# Exploring substitutions in a minibinder against a phage regulatory protein

The target is a phage regulatory protein from Actinobacillus.

Target sequence: MELKTIKHIQAVSGFSRAFIYKQIQAGKLSPPIKIGRASRWKSSDVEQWLNDLINNERGLSTLSANSTKAIDKLAGNQV

Starting minibinder: SEKATKKAIIEAMMDEAYEIGEGPESVQELYELGRLADEMEDPDPELSALVREIRSLIEEVVARKLAAANQ

This is the structural model for those sequences.
Amino acid sequence: MELKTIKHIQAVSGFSRAFIYKQIQAGKLSPPIKIGRASRWKSSDVEQWLNDLINNERGLSTLSANSTKAIDKLAGNQV
Amino acid sequence: SEKATKKAIIEAMMDEAYEIGEGPESVQELYELGRLADEMEDPDPELSALVREIRSLIEEVVARKLAAANQ
């Protein structure tokens, strides 16, 4: 487990600090951990955040819509 | 919470402002922090006090970096 600075997050993601802080406000990236007078992020949280962004662009949300349809069909006429 | 999250962001930006002030980074990074600080304004008295604090810090660091550039 590594602790990352905002500069490291900018470097690995390619996003501005403005975008990253807005992602934290939106609850999409966890807020930093305070260690003394330092603010740090766990590397696992940053990786999860990047994976979530990639997965949204690759359409993982469409699986939820299909699952809803399947549930409705199964609930229909089973007596 | 939302308040706790905003507080953590403002405190992280203050930590950044100190680091930028001691390092080789340009004043453009401080101007960006200033714009973000303005966006973080909140009617909560604790958050409002933090926004005033980071604004004051950024102004001080900007003035110091500009004075150094002008010799």

All structures and binding effects described here are predicted by computer rather than measured in a laboratory.

## 1. K6R, E32V, E39Q

With K6R in helix 1 and E32V and E39Q in helix 2, the binder ranks far worse than the start, which remains the working design. Binder E32 and E39 originally form salt bridges with target R17 and K22, respectively, while binder K6 only grazes target Q25. The mutant has no reliable bound pose. Losing the acids is a plausible cause, though no substitution is tested alone.

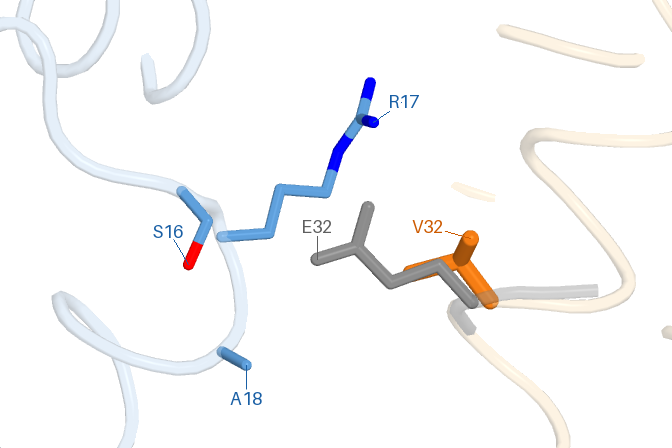
E32V near target S16, R17 and A18, with the old side chain gray, the new one orange and target residues blue. These views use one predicted model apiece and draw its polar contacts as dashes; the text goes by what most predictions agree on, which may be fewer bonds.

## 2. A12K, D15N, L36V

Combining A12K and D15N in helix 1 with L36V in helix 2 is predicted to diminish binding sharply. In the working design, A12 rests against target Y21, D15 pairs with target K34, and L36 lies against target R17 and A18. The mutant cannot be placed with confidence. Neutralizing the aspartate while adding a lysine may suit this basic surface poorly.

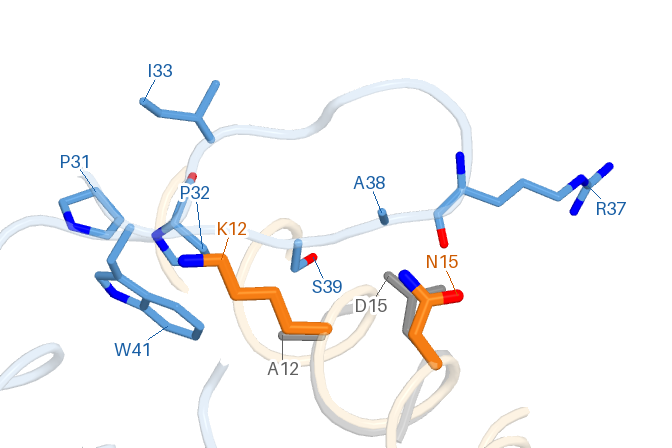
A12K and D15N overlaid on the earlier pose, near target P32, R37, A38 and S39.

## 3. M40G

The helix 2 substitution M40G ranks far worse. The methionine packs against target Q25, and with glycine no dependable pose emerges. Glycine removes the side chain and tends to loosen helices, so either effect could contribute.

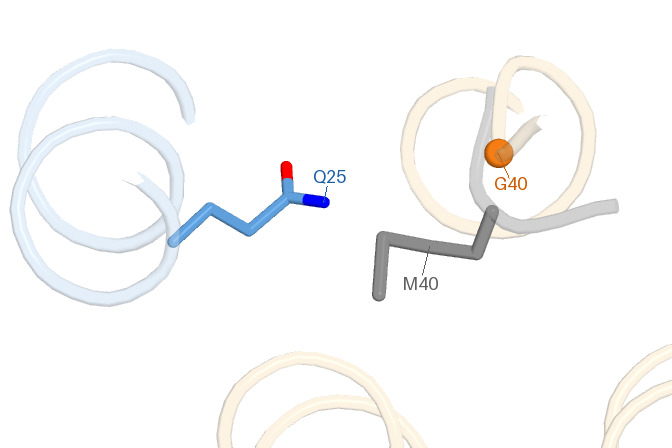
M40G overlaid on the earlier pose, beside target Q25.

## 4. K6G, E19Q, E25F

A mutant carrying K6G and E19Q in helix 1 and E25F in the following loop is predicted to bind much worse. Binder E19 and E25 form salt bridges with target K7, which neither replacement can do. The new pose is uncertain, and lost charge or the helical glycine could be responsible.

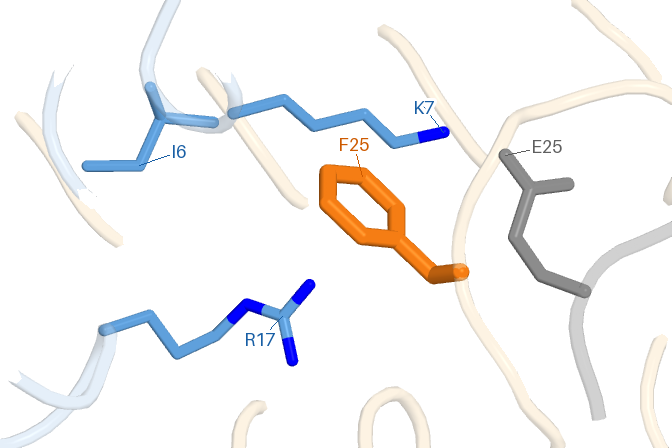
E25F overlaid on the earlier pose, near target I6, K7 and R17.

## 5. E16M, L36R

Pairing E16M in helix 1 with L36R in helix 2 ranks far worse. Binder E16 ordinarily touches target I6, pairs with R17 and hydrogen-bonds to Y21. No convincing complex emerges, perhaps because target R17 both loses an acidic partner and gains a positive neighbor.

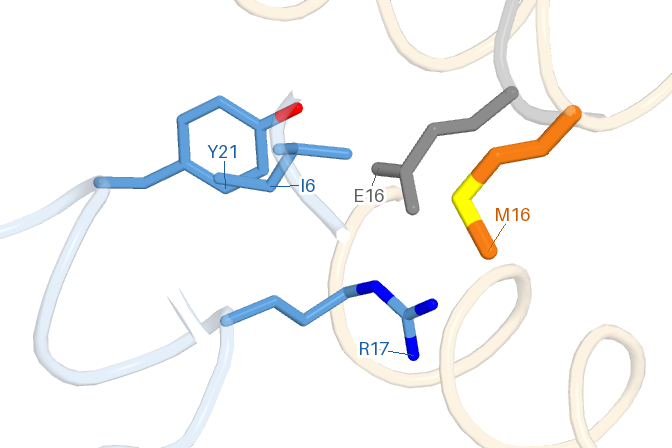
E16M overlaid on the earlier pose, among target I6, R17 and Y21.

## 6. L36D

In helix 2, L36D is predicted to boost binding. Leucine packs against target R17 and A18, whereas aspartate keeps the R17 packing and adds a salt bridge to it. Binder D15 also gains contact with target R37. The new charge pair seems to outweigh the losses: binder A12 and E16 loosen their hold on target Y21, and E16 stops packing against target R17. This mutant becomes the working design.

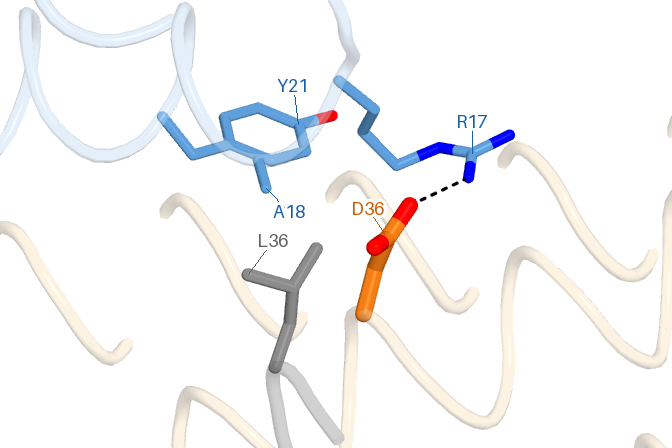
L36D beside target R17, A18 and Y21.

## 7. E19R, L33Y

Together, E19R in helix 1 and L33Y in helix 2 rank far worse than the new working design. There, binder E19 pairs with target R40 and binder L33 leans on target R17. The mutant's placement is unresolved. Charge reversal could cause repulsion, and the larger tyrosine may fit poorly.

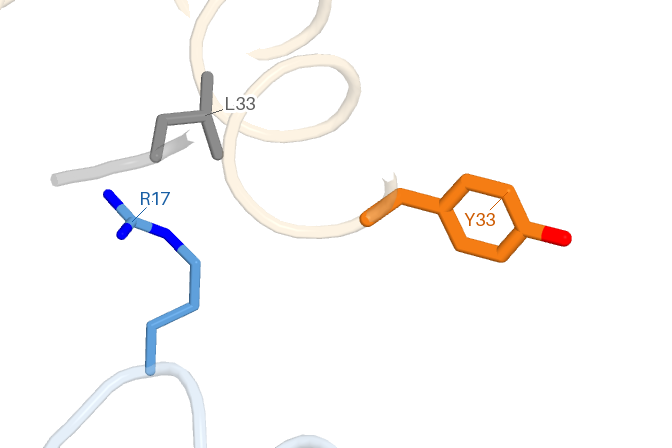
L33Y overlaid on the earlier pose, next to target R17.

## 8. M40Q

With M40Q alone in helix 2, the design is predicted to bind much worse. The methionine now only brushes target Q25, and glutamine makes no lasting target contact. So small a contact change does not explain the large drop.

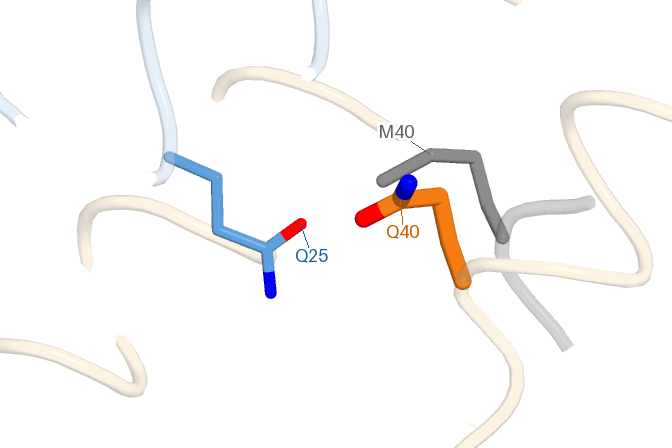
M40Q near target Q25.

## 9. D15P, I20N

The helix 1 substitutions D15P and I20N are predicted to diminish binding greatly. Binder D15 pairs with target K34, packs against R37 and A38, and hydrogen-bonds to S39, while binder I20 has no consistent partner. The mutant lacks a trustworthy pose. Proline is the likelier culprit, since it removes the acid and can disrupt a helix.

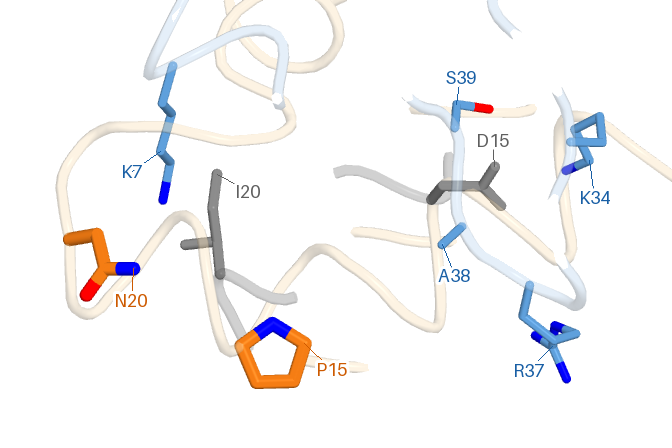
D15P and I20N overlaid on the earlier pose, with target K7, K34, R37, A38 and S39.

## 10. I9L

Swapping isomers with I9L in helix 1 ranks worse. Leucine retains isoleucine's packing against target Y21, I24 and Q25 and also reaches P32, but binder D15 loses contact with target A38. The different branching may shift how the helix sits, so an added contact need not be a gain.

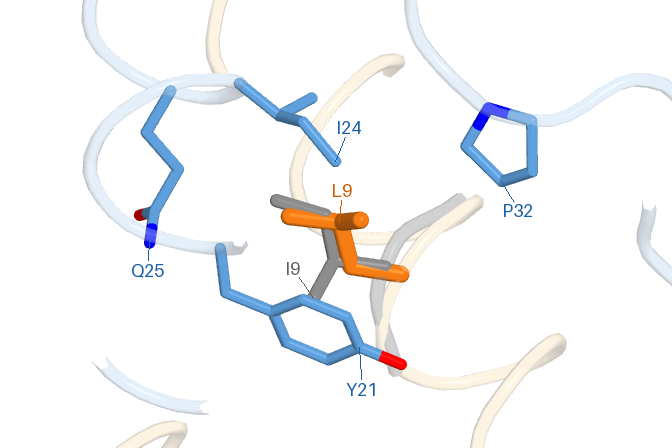
I9L among target Y21, I24, Q25 and P32.

## 11. A12I, D36Q

The mutant with A12I in helix 1 and D36Q in helix 2 ranks far worse. Isoleucine packs against target P32, which alanine only skims. Glutamine touches target A18 and Y21 in place of aspartate's salt bridge to R17. Binder L33 also loses target R17, although binder E29 gains a bridge to it. The result fits a preference for acid at binder position 36, but bulk at 12 may matter too.

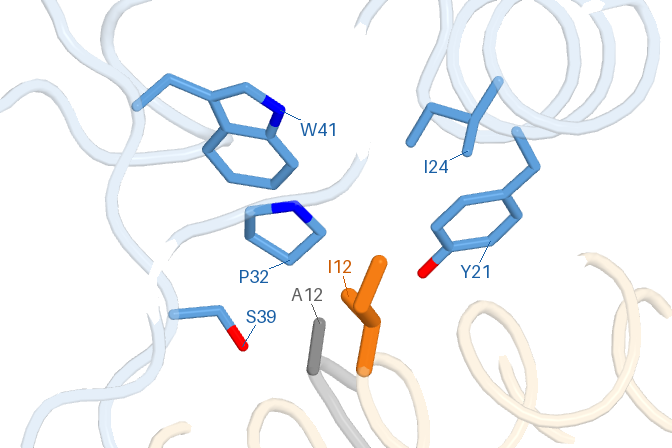
A12I near target Y21, I24, P32, S39 and W41.

## 12. E16R, D36H

Introducing E16R in helix 1 and D36H in helix 2 is predicted to diminish binding severely. Both original acids form salt bridges with target R17. Replacing them with a positive and a mostly neutral side chain probably undoes that attraction, though the mutant's pose is too uncertain to confirm this.

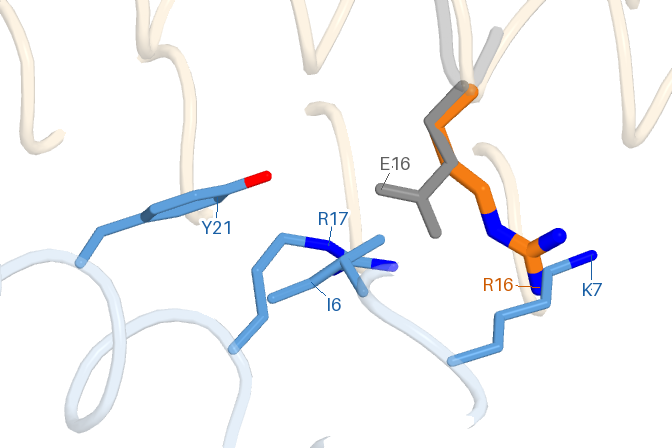
E16R overlaid on the earlier pose, near target I6, K7, R17 and Y21.

## 13. T5S, E25L, L33H

Combined, T5S in helix 1, E25L in the loop and L33H in helix 2 rank far worse. Beforehand, binder T5 and L33 pack against target I24 and R17, respectively, and binder E25 pairs with target K7. Without a credible mutant pose, poorer packing and lost charge both remain possible causes.

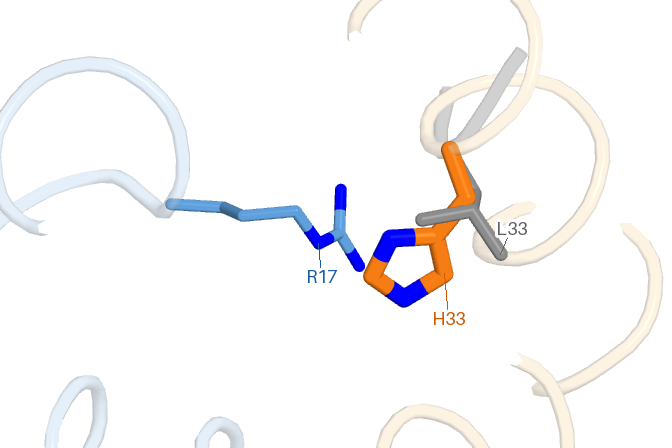
L33H overlaid on the earlier pose, beside target R17.

## 14. E19W

The helix 1 mutant E19W is predicted to bind far worse. Tryptophan cannot reproduce glutamate's salt bridge to target R40, and no clear binding arrangement emerges. This lone substitution suggests that the position needs negative charge, tolerates bulk poorly, or both.

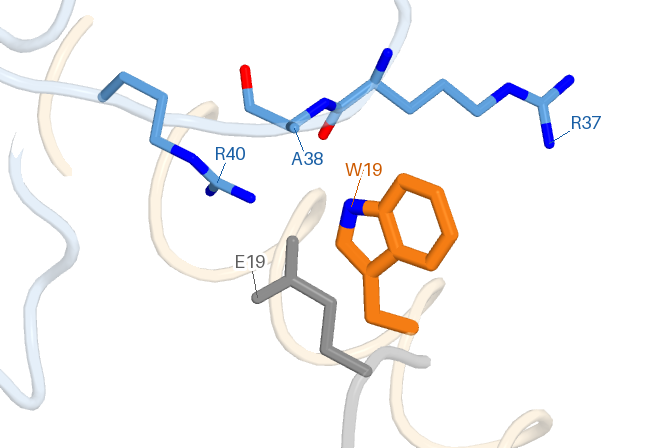
E19W near target R37, A38 and R40.

## 15. A37L, M40Q, E59R

With A37L and M40Q in helix 2 and E59R in helix 3, the binder ranks better. Its positions 37 and 59 have no stable target contact before or after, and position 40 trades a faint touch on target Q25 for one on Y21. Binder A8 gains packing against target P32. Since M40Q alone ranks far worse, A37L, E59R or both presumably compensate, perhaps by adjusting the binder's own fold. All three enter the working design.

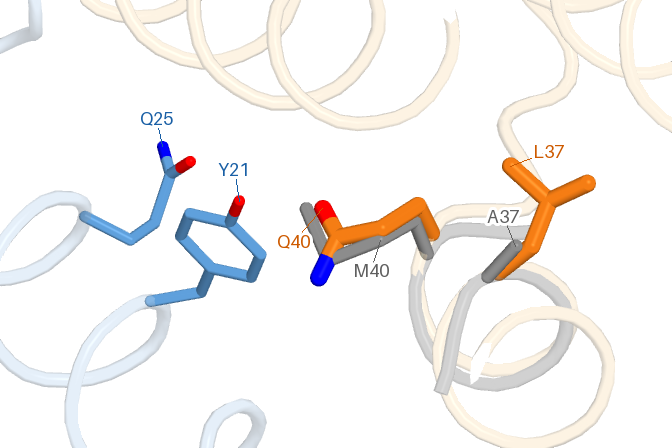
M40Q and A37L with target Y21 and Q25.

## 16. E16D

Shortening a helix 1 side chain through E16D is predicted to diminish binding substantially. Aspartate keeps the salt bridge to target R17 and adds a hydrogen bond to Y21, but no longer packs against I6. Binder A12 and D36 gain contacts with target Y21 and A18, respectively. With charge unchanged, glutamate's reach appears to matter more than these additions.

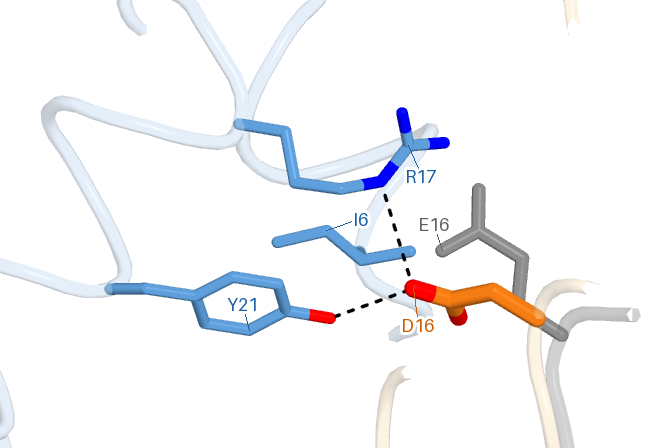
E16D among target I6, R17 and Y21.

## 17. A12L, M13F, E25A

Adding A12L and M13F in helix 1 along with E25A in the loop ranks far worse. Leucine firms up alanine's light contacts with target Y21 and P32, and phenylalanine adds target R17 to methionine's Y21 contact. Binder position 25 now has no regular partner in either form. Despite gains elsewhere, binder T5, A8 and D15 lose their packing against target I24, P32 and A38, respectively, suggesting that the added bulk displaces the helix.

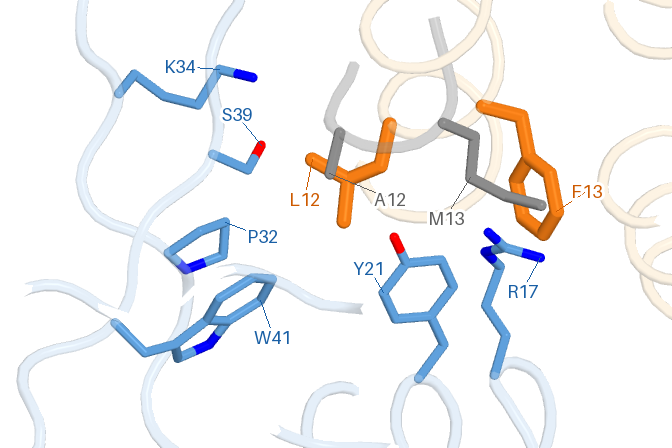
A12L and M13F near target R17, Y21, P32 and W41.

## 18. E2M, I54A

The combination of E2M in helix 1 and I54A in helix 3 is predicted to bind better. Binder E2 just reaches target Q25, whereas neither the methionine nor either residue at 54 steadily contacts the target. Binder Q40 gains a hydrogen bond to target Q25, so the benefit may be indirect and cannot be assigned to either substitution. Both are kept.

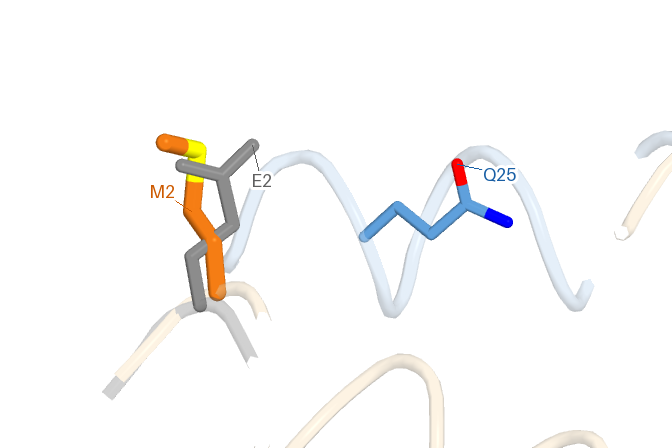
E2M near target Q25.

## What the target favors

The best design carries E2M, L36D, A37L, M40Q, I54A and E59R. It ranks far better than the start, and its interface is predicted with confidence.

Final minibinder: SMKATKKAIIEAMMDEAYEIGEGPESVQELYELGRDLDEQEDPDPELSALVREARSLIREVVARKLAAANQ

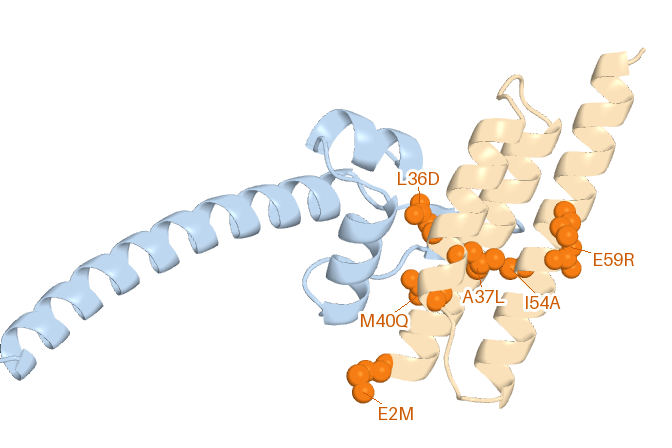
The final complex, with the target pale blue, the binder pale orange and side chains that differ from the start as orange spheres.

The predictions favor acids facing the target's basic residues: binder D15 against target K34, binder E19 against target R40, and binder E16 and D36 against target R17. Geometry appears to count too, since binder D15 also hydrogen-bonds to target S39, and glutamate at binder position 16 reaches target I6 where aspartate does not.

Alongside these charges, the models favor moderately sized side chains for packing. Binder T5, A8, I9 and M13 cover the target patch of Y21, I24, Q25 and P32, with isoleucine preferred over leucine at 9. Binder Y18 and L33 lie against target R37 and R17, respectively. Binder Q40 offers target Q25 a hydrogen bond, but is favored only in company with substitutions away from the interface.

The predictions argue against neutralizing or reversing the interface acids, shortening binder E16, or placing glycine or proline in the contacting helices. Enlarging binder A12 also looks unfavorable, although that evidence comes only from combined substitutions.